An exposed phenylalanine, surrounded by valines, tyrosines and charged side chains, marks this site on the strands of a LytTr DNA-binding domain-containing protein from Eubacteriales.

Target sequence: MKVYITENNAVTETTVEITCVEASPEVKRLEHYIMEFDSRLKGKNDGETMYVNARDVLYFESVDNRTFMYTKDNVLEAERKLYELEDTLNKKDFFRCSKSVIVNVNAIKALKPEITRNILATLETGEVVTISRRYVKAFKELIGGEA

Starting minibinder, 74 residues: QRAEKAIAELRALIEEIFGLISEESREELLELIREIFRSAESAGGDEDEQEVEGALNFIKRRYIAYRMIKRNRQ

In silico complex, binder last:
Amino acid sequence: MKVYITENNAVTETTVEITCVEASPEVKRLEHYIMEFDSRLKGKNDGETMYVNARDVLYFESVDNRTFMYTKDNVLEAERKLYELEDTLNKKDFFRCSKSVIVNVNAIKALKPEITRNILATLETGEVVTISRRYVKAFKELIGGEA
Amino acid sequence: QRAEKAIAELRALIEEIFGLISEESREELLELIREIFRSAESAGGDEDEQEVEGALNFIKRRYIAYRMIKRNRQ
């Protein structure tokens, strides 16, 4: 198997093309591995390293200059800060909803406007994050499109 | 009774968390908790059993995260 890297400053994303005689089970496993690599986030709990797919993270939270990520089953400390995550995560799926939180919009079960003009978002686990007033306009554009 | 037990547990967890995080982070957490209960008042309910239990579950997961702050400082 040969691998070539071609740099092109005009591209907007890295792509992988697999050229093969046939899409065998081995080639399909390689495809799957490549897709998983692009989506994995490294986290720690009690010194143990664990990898999770980004799509499984319900939200990220910054507290005291530390970043945590919350999945259905795990609470992990992320190695990246919110601004780094914001730059790399899929913007259709992840939205910075306050100074301290990035939420997975696909995890939101309910939205409730507040008298403070914040939006209270209830996640599928029952956990809650606030979409701060400052971020509400951009949030509505994301979930409603150009309504 | 169940709501009273859950409120006591919630209060104890918040107190533990306050020992783990900075004053600035405490204020952010308190504002989120106020938003949760203010939202219930807007729905025409007082602090009912379901809302308190939901807040307790939320705070338990935050506690798991925040205890890592103290452990990693050692």

Every structure and binding verdict here is computed, not measured. The binder meets the target mainly through helices 2 and 3. Each mutant carries two binder replacements and is compared with the parent, the best design so far.

## Positions 24 and 39

Problem: Does the Glu24Ile, Ser39Thr mutant lose or gain affinity?

Solution: It is predicted to lose heavily. In the parent's helix 2, Ser39 hydrogen-bonds to target Lys112 and Glu114, while Glu24 only grazes target Lys99. The mutant cannot be placed reliably, so the cause is uncertain.

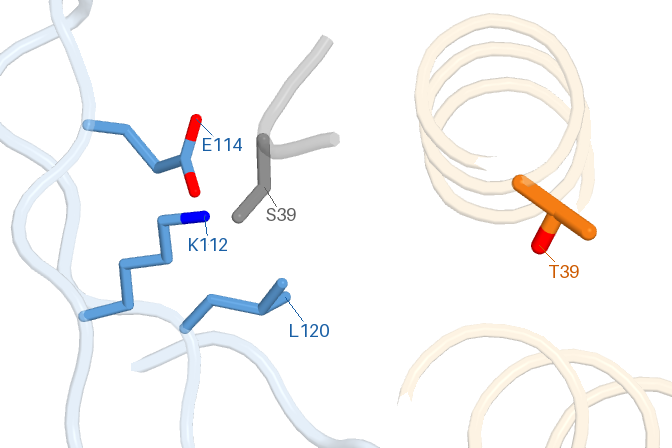
Ser39Thr overlaid on the parent's pose, with the old side chain gray, the new one orange and target Lys112, Glu114 and Leu120 blue. Each close-up shows one of several predicted models, with close polar atoms joined by dashes; the discussion ignores those that don't recur across predictions.

## Positions 25 and 39

Problem: What do Ser25Tyr and Ser39Val do to affinity?

Solution: Predicted affinity falls sharply, and no dependable pose emerges. Valine cannot make Ser39's side-chain hydrogen bonds, and tyrosine may be too large to preserve Ser25's bond to target Asp64.

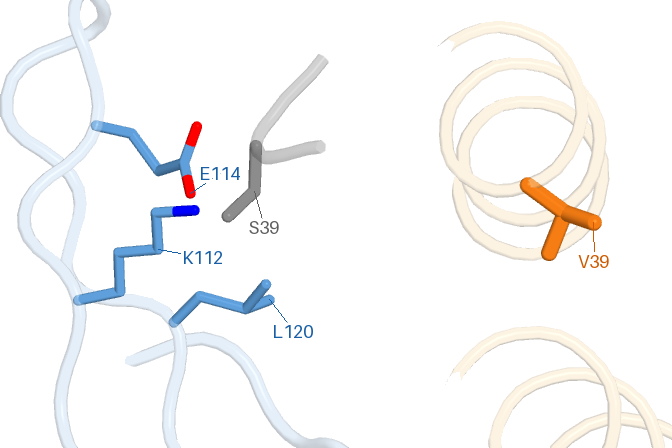
Ser39Val overlaid on the parent's pose, beside target Lys112, Glu114 and Leu120.

## Positions 58 and 72

Problem: Are Phe58Arg and Asn72Asp harmful or helpful to the complex?

Solution: Helpful, by prediction, and both helix 3 replacements carry forward. Phe58 rested against target Glu127, whereas arginine forms a salt bridge with target Glu61 and hydrogen-bonds to target Tyr59 and the Val128 backbone. Asp72 trades a hydrogen bond to target Glu77, now a like-charged neighbor, for a salt bridge with target Arg66.

Better charge matching may explain the gain, but the pose also shifts: binder Glu28 takes over from Ile21 and Ser22 at target Val63 and Asp64.

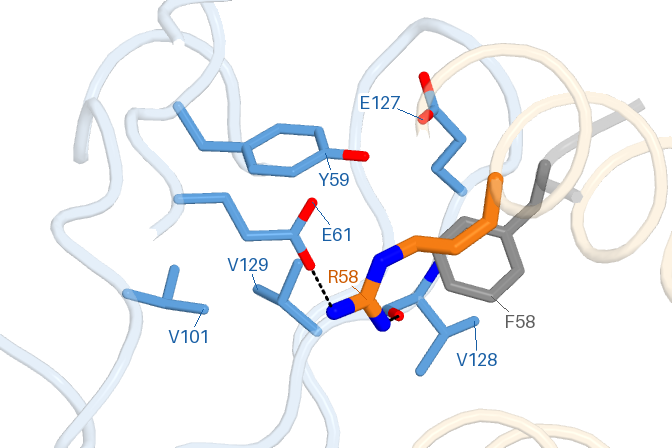
Phe58Arg with target Tyr59, Glu61, Glu127 and Val128.

## Positions 46 and 55

Problem: Is the Asp46Glu, Ala55Phe mutant predicted to be the better binder?

Solution: No, it is predicted to be far worse. Binder loop position 46 makes no lasting contact either way. Phe55 reaches target Leu120 and Val128, which alanine did not, but binder Glu28 and Glu35 lose contacts, suggesting that the ring displaces helix 2.

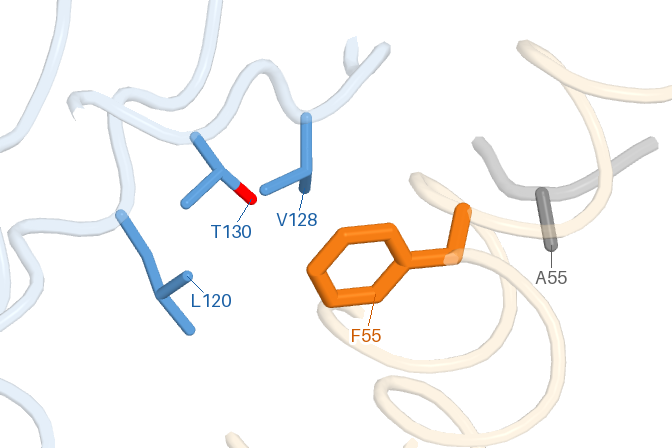
Ala55Phe with target Leu120, Val128 and Thr130.

## Positions 55 and 57

Problem: True or false: Ala55Phe with Asn57Gln would cost some binding.

Solution: True, predicted binding drops. Phe55 again meets target Leu120 and Val128 while the same helix 2 contacts disappear. Gln57 loses asparagine's hydrogen bond to the target Thr125 backbone and only brushes target Glu127.

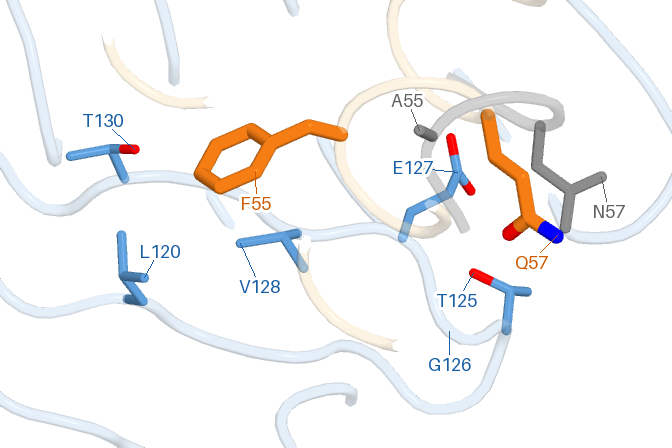
Asn57Gln and Ala55Phe with target Leu120, Thr125, Glu127 and Val128.

## Positions 33 and 64

Problem: Is affinity lost or gained with Ile33Leu and Ile64Glu?

Solution: A large loss is predicted, with no trustworthy pose. Ile33 has no regular target partner, but Ile64 lies against target Val75, a hydrophobic contact that probably suits a carboxylate poorly.

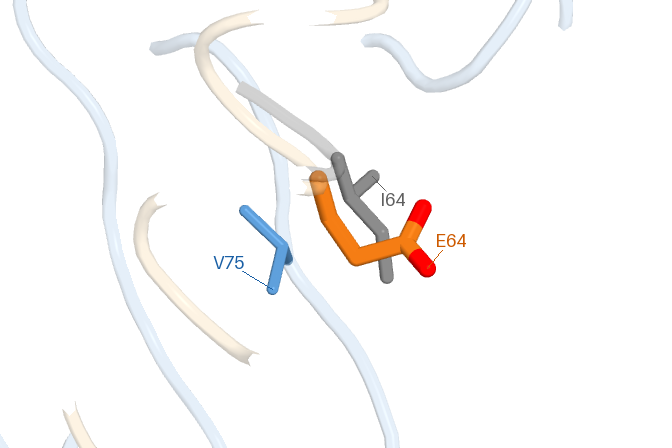
Ile64Glu with target Val75.

## Positions 33 and 55

Problem: How does the Ile33Leu, Ala55Phe mutant compare with the parent?

Solution: Its computed affinity is much lower. Binder position 33 stays out of the interface, and Phe55 finds its earlier partners. Binder Glu51 gains a salt bridge with target Lys112 but approaches like-charged target Glu114, while binder Glu28, Glu35 and Asn57 give up contacts.

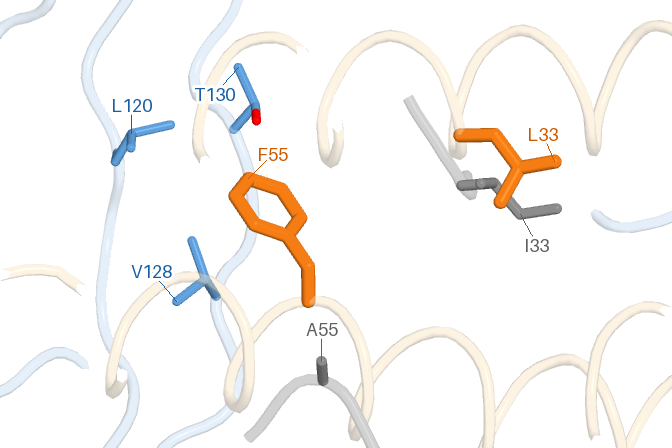
Ala55Phe and Ile33Leu with target Leu120, Val128 and Thr130.

## Positions 62 and 64

Problem: Do Arg62Asp and Ile64Phe harm or help the complex?

Solution: They do severe predicted harm, leaving the pose unresolved. Arg62 pairs with target Glu61 and leans on target Val63, so aspartate probably turns attraction into repulsion. Phe64 might also crowd target Val75.

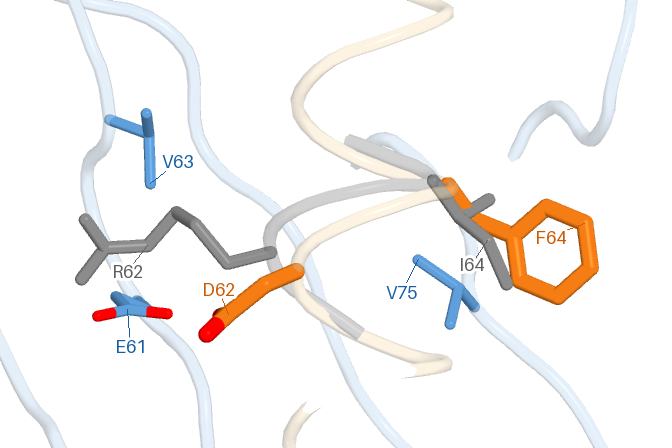
Arg62Asp and Ile64Phe with target Glu61, Val63 and Val75.

## Positions 38 and 58

Problem: Should Arg38Lys with Arg58Glu make a better binder?

Solution: No, a much worse one is predicted. Glu58 keeps the hydrogen bond to the target Val128 backbone but loses target Tyr59 and Glu61. Binder position 38 hardly reaches the target either way, making charge reversal the likelier cause.

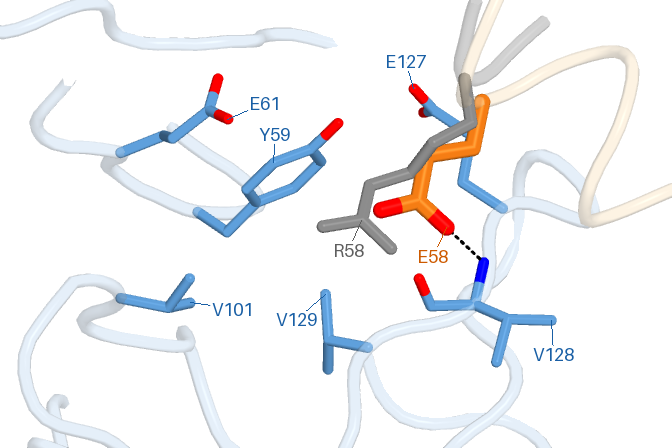
Arg58Glu with target Tyr59, Glu61, Glu127 and Val128.

## Positions 29 and 57

Problem: True or false: Leu29Tyr with Asn57Gln would weaken binding.

Solution: False, predicted binding improves, and this mutant becomes the parent. Binder position 29 has no lasting target contact before or after. Gln57 stays against target Glu127 but lacks the hydrogen bond to the target Thr125 backbone. These contacts do not explain the gain.

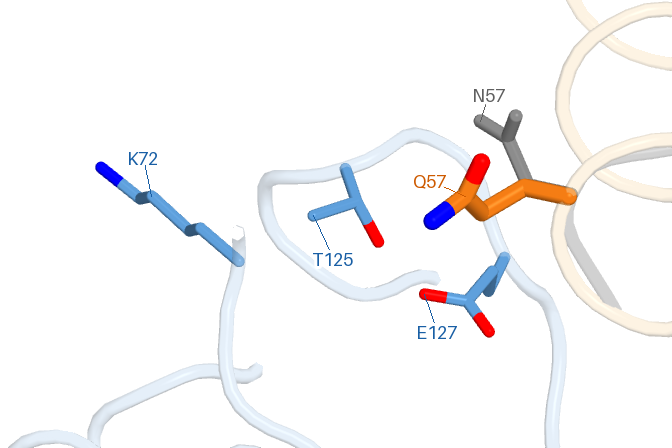
Asn57Gln with target Lys72, Thr125 and Glu127.

## Positions 2 and 55

Problem: Does the Arg2Thr, Ala55Phe mutant lose or gain affinity?

Solution: It loses a great deal of predicted affinity. Position 2, in helix 1, is outside the interface. Phe55 touches target Leu120 and Val128 as binder Glu28 and Glu35 again lose contacts. The recurrence with different companion replacements implicates the ring.

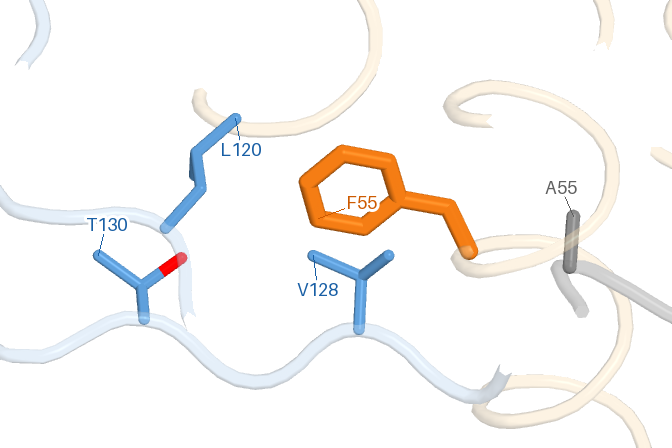
Ala55Phe beside target Leu120, Val128 and Thr130.

## Positions 35 and 42

Problem: Which way do Glu35Arg and Ser42Asp move affinity?

Solution: Steeply down, by prediction. Glu35 hydrogen-bonds to target Thr130, and Ser42's backbone to target Lys112. Neither new residue holds a contact, and binder Arg38 loses its salt bridge with target Glu114, suggesting that helix 2 loosens.

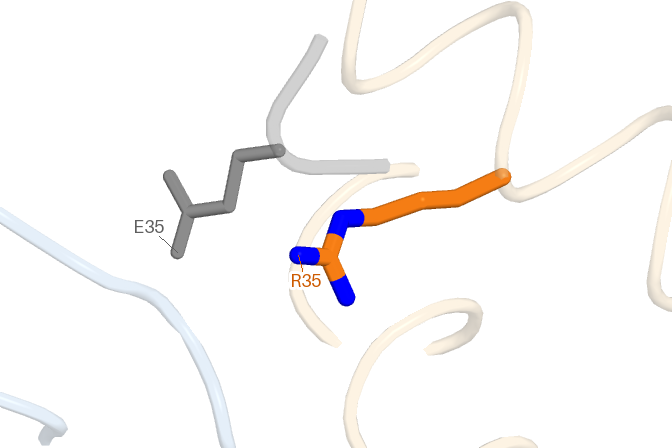
Glu35Arg with the parent overlaid on the new pose and no target residue near enough to draw.

## Positions 42 and 62

Problem: Are Ser42Asp and Arg62Val harmful or helpful?

Solution: Very harmful in the model. Asp42 gains a salt bridge with target Lys112 but sits near negative target Glu114. Short, neutral Val62 gives up the salt bridge with target Glu61 and the packing against target Val63.

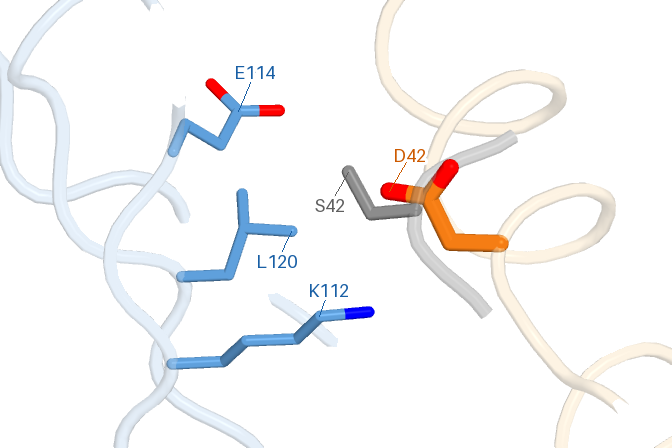
Ser42Asp with target Lys112, Glu114 and Leu120.

## Positions 42 and 58

Problem: Is the Ser42Glu, Arg58Phe mutant expected to bind better?

Solution: No, it is expected to bind far worse. Glu42 loses the backbone bond to target Lys112 and approaches like-charged target Glu114. Phe58 cannot make arginine's bonds to target Glu61 and Val128, and the pose shifts.

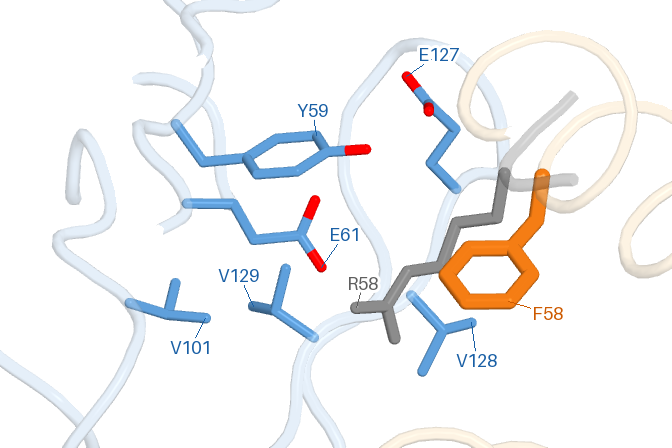
Arg58Phe with target Tyr59, Glu61, Glu127 and Val128.

## Positions 58 and 71

Problem: True or false: Arg58Phe with Arg71Lys would sacrifice binding.

Solution: True, and the predicted loss is large. Lys71 keeps the salt bridge with target Asp46, though with less packing. In a shifted pose, Phe58 rests on target Glu127 and Val128, which apparently cannot make up for arginine's polar bonds.

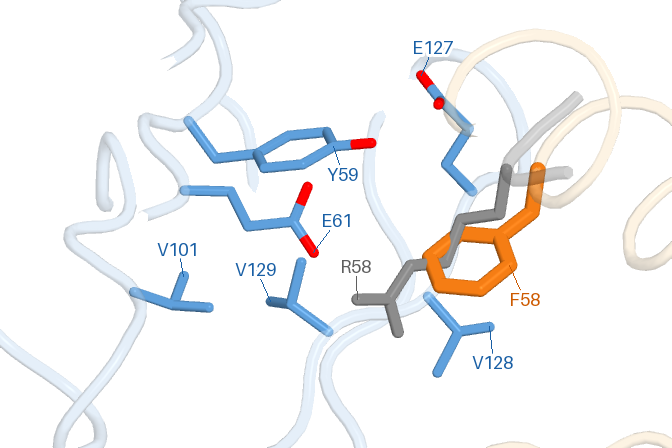
Arg58Phe beside target Glu61, Glu127 and Val128.

## Positions 58 and 69

Problem: Do Arg58Asn and Ile69Val lower or raise affinity?

Solution: They greatly lower predicted affinity and yield no reliable pose. Neutral asparagine cannot form the salt bridge with target Glu61. Valine may fill less of Ile69's space against target Val63, Arg66 and Phe68.

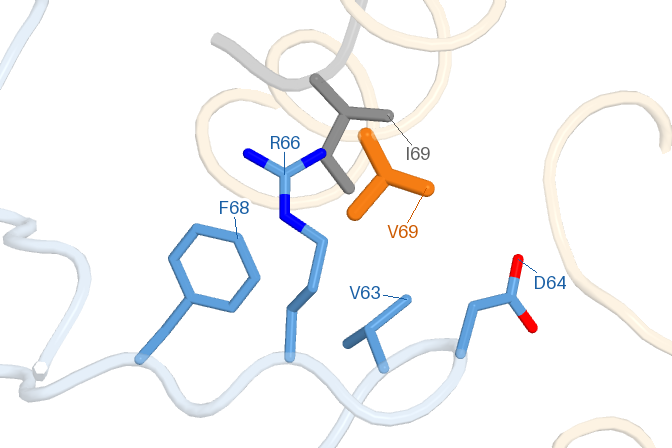
Ile69Val with target Val63, Asp64, Arg66 and Phe68.

## Positions 28 and 42

Problem: What happens to affinity with Glu28Arg and Ser42Lys?

Solution: It is predicted to fall. Arg28 abandons target Val63 and the Asp64 backbone and only skims target Ser100. Lys42 loses the backbone bond to target Lys112, though charge alone is a doubtful explanation, since acidic replacements lose it too.

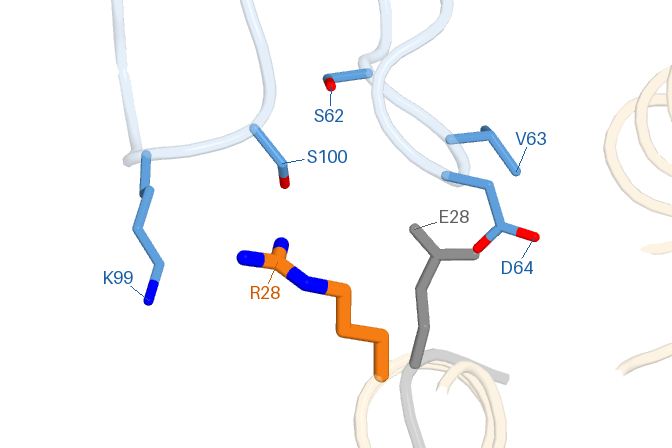
Glu28Arg with target Val63, Asp64 and Ser100.

## Positions 58 and 62

Problem: Would Arg58Glu and Arg62His harm or help the complex?

Solution: The computed harm is severe, and the binder has no convincing placement. Both parent arginines pair with target Glu61. Glutamate probably repels it, and histidine is shorter and mostly uncharged.

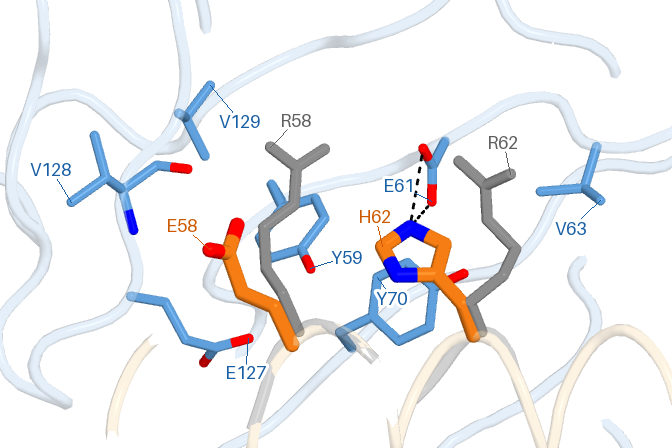
Arg58Glu and Arg62His with target Tyr59, Glu61, Val63 and Val128.

## What the target wants

The best design carries Leu29Tyr, Asn57Gln, Phe58Arg and Asn72Asp. It is predicted to bind better than the start, with a confidently modelled interface.

Final sequence: QRAEKAIAELRALIEEIFGLISEESREEYLELIREIFRSAESAGGDEDEQEVEGALQRIKRRYIAYRMIKRDRQ

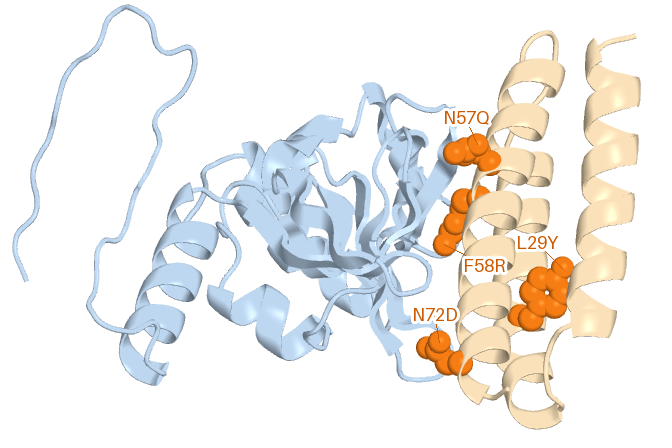
The final complex, with the target pale blue, the binder pale orange and side chains that differ from the start as orange spheres.

The predictions favor a helix 3 that matches the target's charges. Binder Arg58 and Arg62 pair with target Glu61, while binder Arg61, Arg71, Asp72 and Arg73 pair with target Glu127, Asp46, Arg66 and Asp64, respectively. Between them, binder Ile64, Ala65, Tyr66, Met68 and Ile69 cover the hydrophobic patch of target Val63, Phe68 and Val75.

On helix 2, they favor keeping Glu28 and Glu35 for hydrogen bonding, Arg38 opposite target Glu114, and small serines at 39 and 42. They argue against removing the arginines at 58 and 62, placing a charge at 42 or 64, or putting a bulky ring at 55, even though it adds packing. Because the replacements come in pairs, each single-position preference remains an inference.